# A minibinder against an archaeal DUF2240 family protein

The target is a DUF2240 family protein from Archaea, possibly a single domain of it: MPYYTNDLRRLLSYLYKVCKGKSNLMPYDCVKNFLLSPLGYGMSKEDFEEVLREASERGLITEVEIKERRFIKLLFDISSYEVKEKPELRKYTDIGYEIERIIQRVTNEDINKIRKKISKIAVDLGLYYPVAAYVLAKHYGIDVSEFEHELWNMLSKT

The starting design is a 74-residue minibinder: MLEFLILYKGLLINVKKKVSTDEDIVKVLSKKMRLVMPEETADEIEKIMNEALEKGEDPFEVAAEKLKEIEKSQ

A model of the two together, with the target as the first chain:
């Protein structure tokens, strides 16, 4: 799953509100359209499918078909996770973007050159982008220890 | 003080996807570790992983535990 997992119940509760859910059911098409929409979360189709797969694997949702329409059923207590504002989702790939901006600030190199260097490290060594960004920062002598716990958590879930 | 562990785990994940036997994973992983860690650290971990393979132990758990020890001593 490409997102921080503690937000999943809050996300689902927010979608339930946005999609006007009833009896713990919300329309599948509403959830899909909101998650993919730039005005919603701007997810890729692949990320959307991974979010639903993770939610199902954690026992938070199941898919139900009623009169040939698809619904998502919430399997947890929605009232314990009520949200008033759109939850922010943080991708683990955002660690890589934070690190590349730090490298740019310290080195004053063009951001596109930095991204190319990170991508080359990622391909050559077989590393995820945020780990490759971490490697490049260490090569420049940049202190990126603040990201180590998040990187370890990402790698431990993979 | 998680640098070696992050690099080790980051490499291991993708090597395991491409290579099927633990013996071959150890060979490929050891080569890659020399590119991102001090040679003496990578050599020590390779030795420990090969010893674990001979004993029928999990070489990747033994390597992770040793890397934790090495980073604590630094």
């Amino acid at each position: 799953m490409p997102y921080y997992t503690n937000d999943l119940r809050r996300l689902l509760s927010y979608l339930y509100k946005v999609c006007k859910g009833k009896s713990n059911l919300m329309p599948y098409d509403c959830v899909k359209n909101f998650l993919l929409s730039p005005l919603g979360y701007g997810m890729s189709k692949e990320d959307f499918e991974e979010v639903l797969r993770e939610a199902s694997e954690r026992g938070l949702i199941t898919e139900v078909e009623i009169k040939e329409r698809r619904f998502i059923k919430l399997l947890f207590d929605i009232s314990s996770y009520e949200v008033k504002e759109k939850p922010e989702l943080r991708k683990y790939t955002d660690i890589g973007y934070e690190i590349e901006r730090i490298i740019q600030r310290v080195t004053n190199e063009d951001i596109n050159k930095i991204r190319k260097k990170i991508s080359k490290i990622a391909v050559d060594l077989g590393l995820y982008y945020p780990v490759a960004a971490y490697v490049l920062a260490k090569h420049y002598g940049i202190d990126v220890s603040e990201f180590e716990h998040e990187l370890w958590n990402m790698l431990s879930k993979t | 003080m998680l640098e070696f562990l992050i690099l080790y785990k980051g490499l291991l994940i993708n090597v395991k996807k491409k290579v099927s036997t633990d013996e071959d994973i150890v060979k490929v992983l050891s080569k890659k570790m020399r590119l991102v860690m001090p040679e003496e650290t990578a050599d020590e971990i390779e030795k420990i992983m090969n010893e674990a393979l001979e004993k029928g132990e999990d070489p990747f758990e033994v390597a992770a535990e040793k890397l934790k020890e090495i980073e604590k001593s630094q």

The target site combines hydrophobic and aromatic helical residues (L125, Y134, V135, L151, W152, L155), a loop from G126 to Y128, and the charged K138 and E148. The binder meets it mainly through its N-terminus and first helix, with help from its second. Residues numbered above 120 are the target's; all others named here are the binder's.

All structures and binding outcomes here are computed predictions, not measurements. Each variant is built on and compared with the baseline, the best design so far.

## 1. L2I+E3Y+L11V

In the starting design, L2 lies against E148 and H149, with a backbone hydrogen bond to E148. E3 touches Y134 and forms a salt bridge with K138, while L11 rests on L125 and L127. The calculation disfavors the variant.

I2 keeps only its packing against E148, Y3 reaches V135 but gives up the salt bridge, and V11 hardly reaches its partners. Lost charge pairing and looser packing may both contribute.

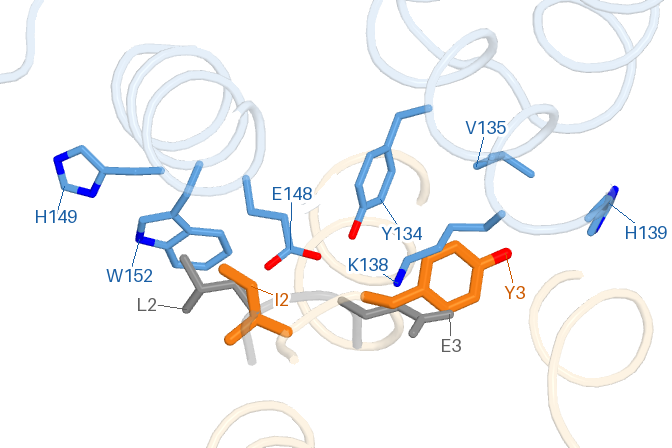
E3Y and L2I near target Y134, K138 and E148, with old side chains gray, new ones orange and target residues blue. Here and below, any dashes link polar atoms that lie close in one sampled model; the description keeps to bonds found in a majority of the models.

## 2. L2V+L5I

Both leucines become β-branched residues: L2 beside E148 and H149, and L5, in the first helix, against W152. This pair is strongly disfavored. No reliable binding arrangement emerges, so contacts cannot explain the loss.

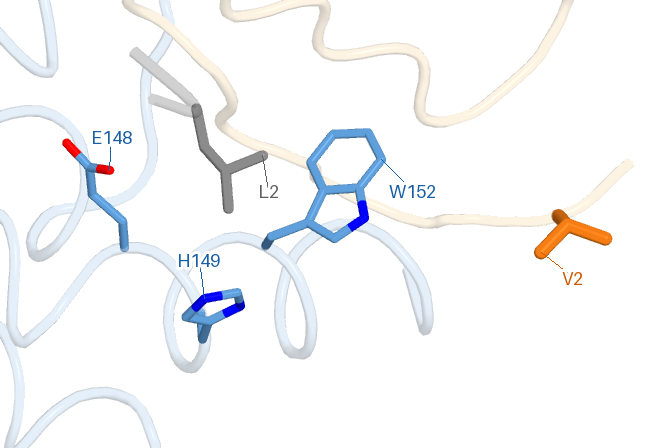
L2V, overlaid on the earlier design's pose, near target E148, H149 and W152.

## 3. L2D+L5M+L11A

An aspartate replaces the leucine next to E148, a methionine the one on W152, and an alanine the one on L125 and L127. The calculation goes heavily against the combination and cannot place the binder with confidence. Repulsion between D2 and E148 and reduced hydrophobic surface are plausible causes.

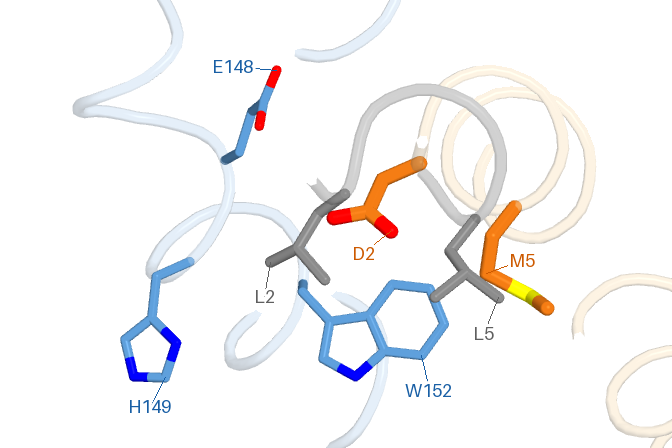
L2D and L5M beside target E148, H149 and W152.

## 4. N14G+S73A

N14, in the first helix, hydrogen-bonds to the backbone of G126; S73, in the fourth, has no lasting target contact. The variant is favored by the calculation and becomes the baseline.

G14 only grazes G126, A73 stays unengaged, and binder L35 loses contact with L125. These contacts do not explain the gain, though removing a side chain might let the helix sit more comfortably against the target loop.

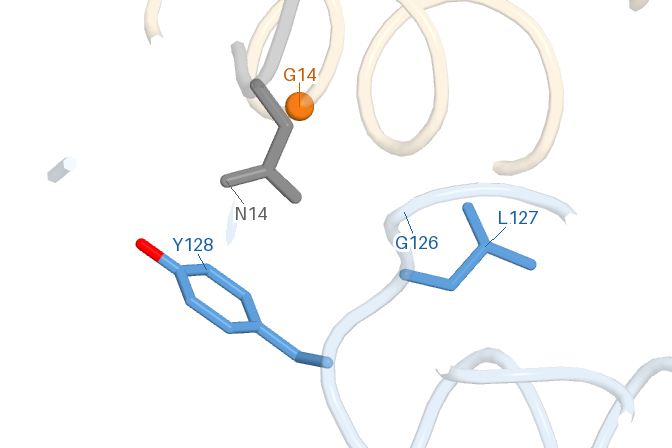
N14G beside target G126, L127 and Y128.

## 5. K9R+V19Y+K32R

K9 lies along W152 and L155, K32 in the second helix hydrogen-bonds to the backbone of L125, and loop residue V19 makes no steady contact. The calculation favors this set, and all three mutations are carried forward.

R9 adds a hydrogen bond to the backbone of L155, and R32 keeps its bond while also packing against L125. Y19 remains off the interface. Binder V36 gains V135, while I13 loses L155. Arginine's longer reach may help, but neither substitution is isolated.

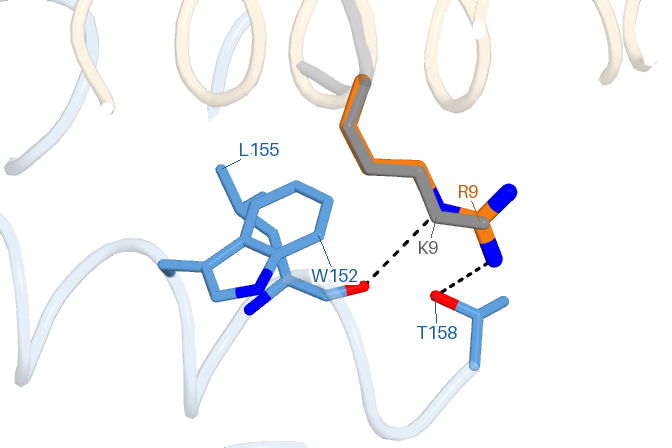
K9R near target W152, L155 and T158.

## 6. M1I+G10P

M1 only brushes E148, and G10, within the first helix, lightly contacts G126, L127 and L155. The result is strongly disfavored, with no dependable model of the complex. Proline lacks the amide hydrogen used in helical bonding and may distort the main binding helix or crowd the target.

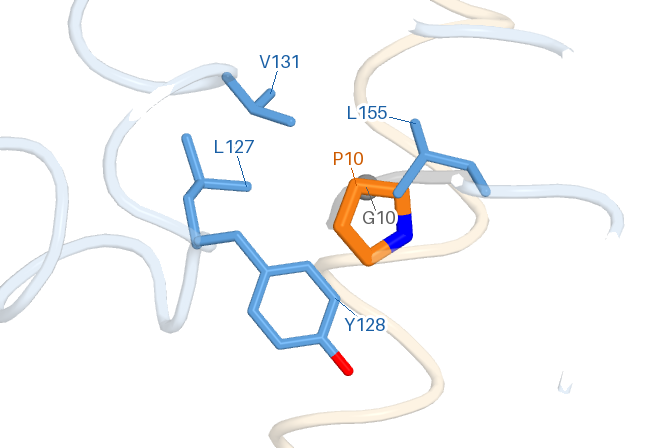
G10P among target L127, Y128, V131 and L155.

## 7. L2A+I13T

In the current baseline, L2 packs against E148 and W152, and I13 against Y128. The calculation disfavors shortening both by a wide margin.

T13 still touches Y128, but A2 loses steady contact, and binder I6 parts from L151 and L155. This suggests that the leucine helps seat the neighboring helix.

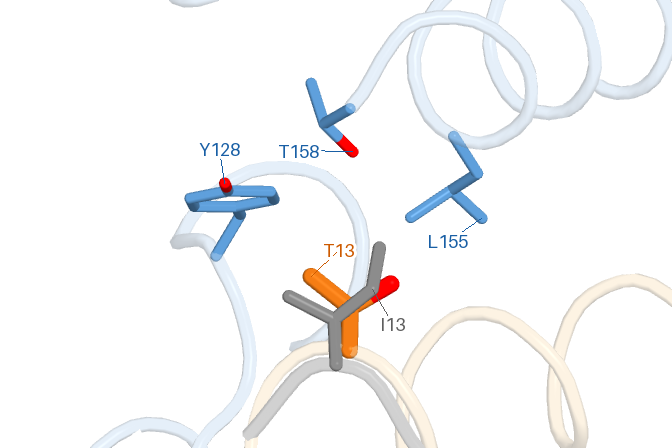
I13T near target Y128, L155 and T158.

## 8. R9K+G14P

R9 contacts W152 and L155 and bonds to the latter's backbone, while G14 skims G126. The variant is strongly disfavored.

K9 retains the packing without the hydrogen bond, P14 presses on G126, and binder E3 loses Y134. Helical strain from proline is a likely cost, although this pair alone cannot separate it from the lost bond.

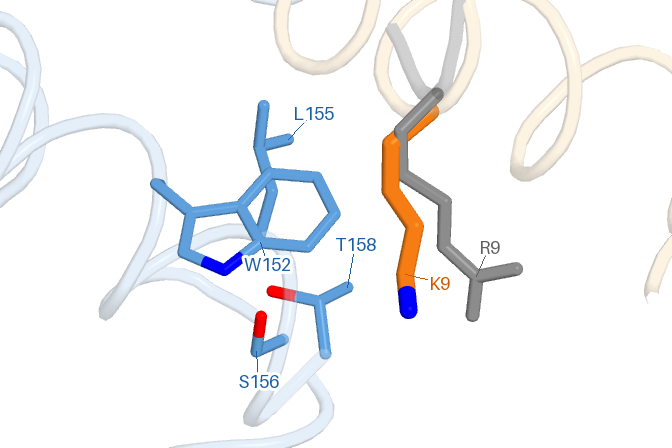
R9K beside target W152, L155, S156 and T158.

## 9. L2V+E3D+L7V

Three side chains shrink: L2 on E148 and W152, E3 on Y134 and K138, and L7 on Y134. The calculation strongly disfavors the change.

D3 preserves the salt bridge and V7 touches both Y134 and V135, but V2 scarcely meets E148 and binder I6 loses L155. Charge pairing apparently cannot make up for poorer packing nearby.

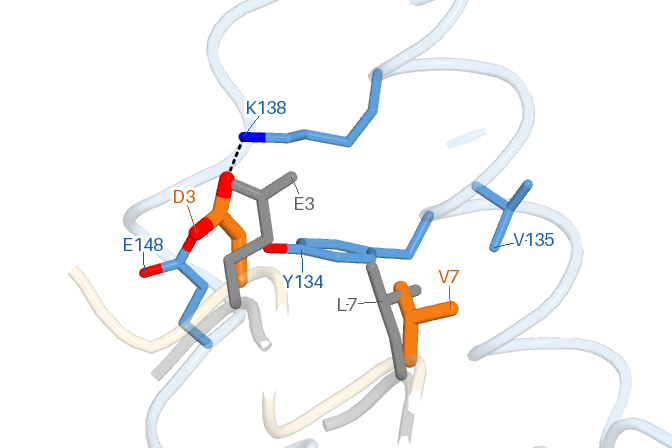
E3D and L7V near target Y134, V135, K138 and E148.

## 10. R9K+E44K

R9, on W152 and L155, returns to lysine, and the charge is reversed at E44, a third-helix residue outside the interface. The calculation is essentially indifferent, so the baseline stays.

K9 again keeps the packing and drops the hydrogen bond. That bond therefore seems dispensable, pointing to G14P as the main problem in variant 8.

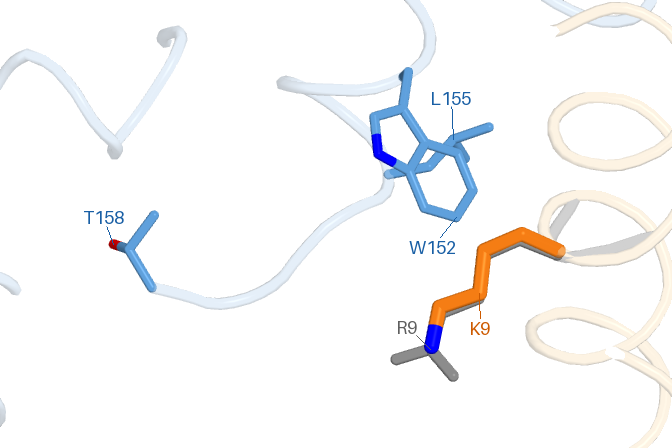
R9K with target W152, L155 and T158.

## 11. L2A+K17T

L2 rests on E148 and W152, whereas K17, in the first helix, only just reaches Y128. This variant is disfavored.

A2 retains a marginal contact with E148, T17 has no stable partner, and binder I6 loses Y134. As in variant 7, a small residue at position 2 seems to loosen the packing of I6.

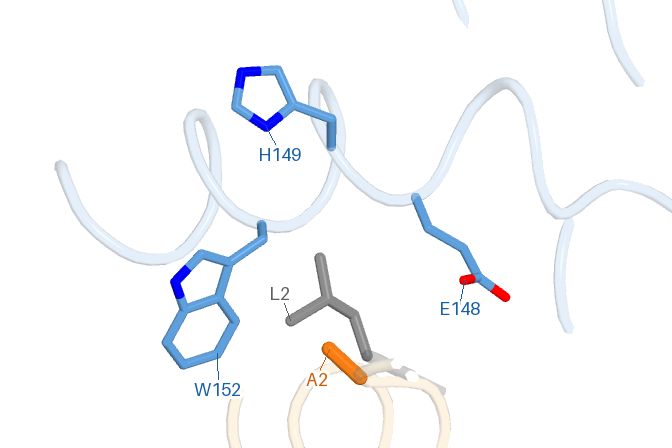
L2A near target E148, H149 and W152.

## 12. L5Q+R9K+E71D

L5 and R9 both contact W152, with R9 also engaging L155; E71, in the fourth helix, has no steady target partner. The calculation favors the combination, which becomes the baseline.

Q5 still lies against W152, K9 packs without the hydrogen bond, D71 remains unengaged, and binder E3 loses Y134. No new contact explains the gain. Glutamine may suit a partly exposed position, covering the indole while offering a polar tip to water.

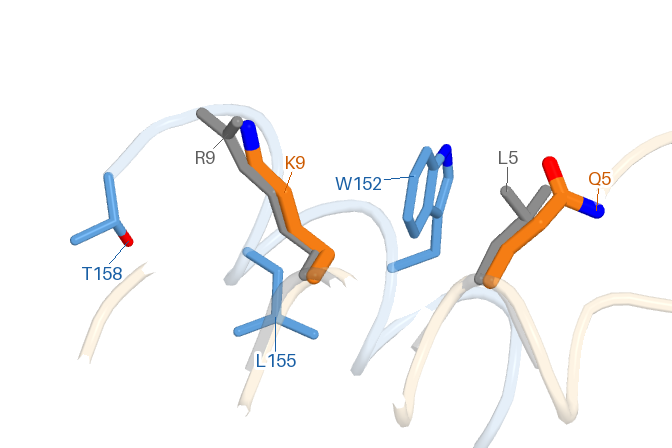
R9K and L5Q near target W152, L155 and T158.

## 13. E3A+Q5L

E3 forms the salt bridge with K138, and Q5, on W152, reverts to leucine. The pair is disfavored by the calculation.

A3 makes only glancing contacts, L5 keeps W152, and binder I13 regains L155. The missing salt bridge is a likely cause, though the reversion may contribute.

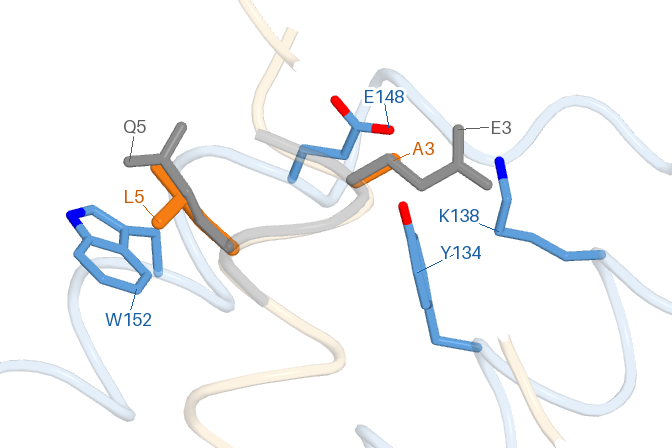
E3A and Q5L beside target Y134, K138, E148 and W152.

## 14. L2Q+I6F+V36Y

I6 nestles among Y134, E148, L151, W152 and L155. L2 touches E148 and W152, and V36, in the second helix, touches V135. The calculation strongly disfavors the variant and finds no trustworthy placement. The aromatic rings may be too bulky for these spaces, and position 2 again loses its leucine.

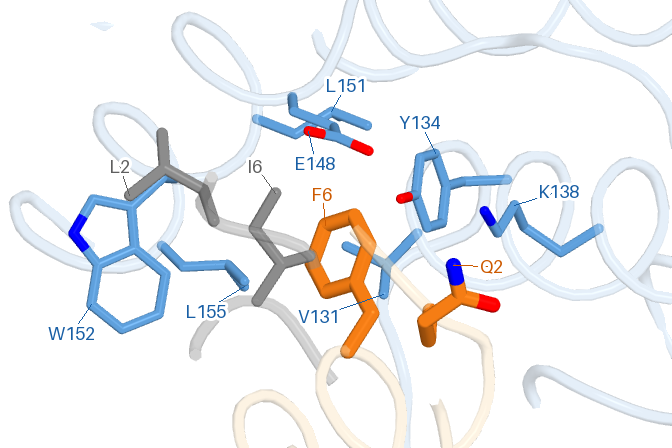
I6F and L2Q among target Y134, E148, L151, W152 and L155.

## 15. G10M+L11I+V36S

G10 lightly touches G126, L127 and L155; L11 covers L125 and L127; V36 meets V135. The variant is heavily disfavored, and its bound geometry is uncertain. Methionine may crowd a close approach between helix and target, while serine removes nonpolar surface opposite V135.

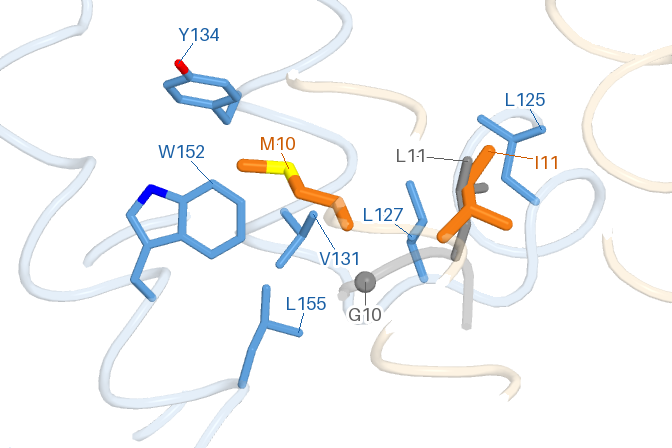
G10M and L11I near target L125, L127, V131 and L155.

## 16. E3Q+G10A

E3, paired with K138, loses its charge, and G10, near the target loop, gains a methyl group. The calculation disfavors these mutations.

Q3 hydrogen-bonds to K138 in place of the salt bridge. A10 packs against V131 and L155, but binder I6, L11 and I13 lose Y134, L125 and Y128, respectively. Even a methyl group may wedge the helix away from the target.

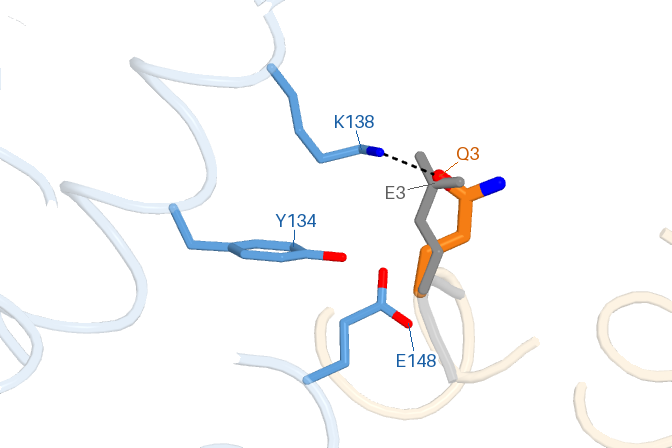
E3Q beside target Y134, K138 and E148.

## What this target wants from a binder

The best design is variant 12, which carries L5Q+N14G+V19Y+K32R+E71D+S73A, is strongly favored over the start and has a confidently predicted interface: MLEFQILYKGLLIGVKKKYSTDEDIVKVLSKRMRLVMPEETADEIEKIMNEALEKGEDPFEVAAEKLKEIDKAQ

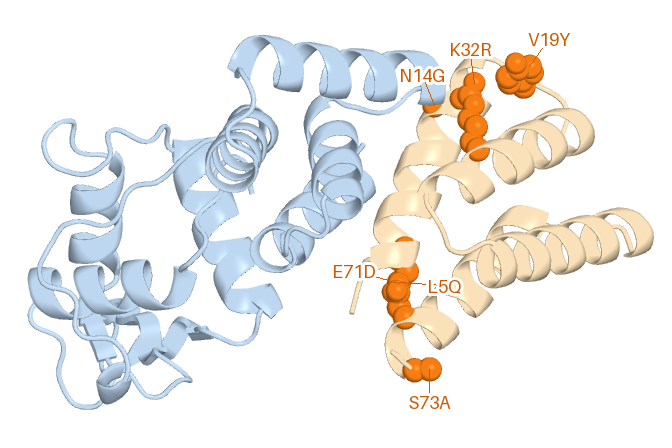
The final complex, with the target pale blue, the binder pale orange and side chains that differ from the start as orange spheres.

The predictions favor an aliphatic binding face: L2 against E148 and W152, I6 among Y134, L151, W152 and L155, L7 on Y134, L11 on L125 and L127, and I13 on Y128. Around it, they favor glutamate at position 3 to pair with K138, and accept glutamine at 5 and either lysine or arginine at 9 along W152. Glycine appears to suit positions 10 and 14, facing the target loop, while R32 and V36 extend the interface to L125 and V135.

The calculation disfavors variants that replace L2, E3 or L11, enlarge I6 or G10, or put proline in the first helix. Because every variant combines mutations, these preferences are inferences, best supported where a pattern recurs.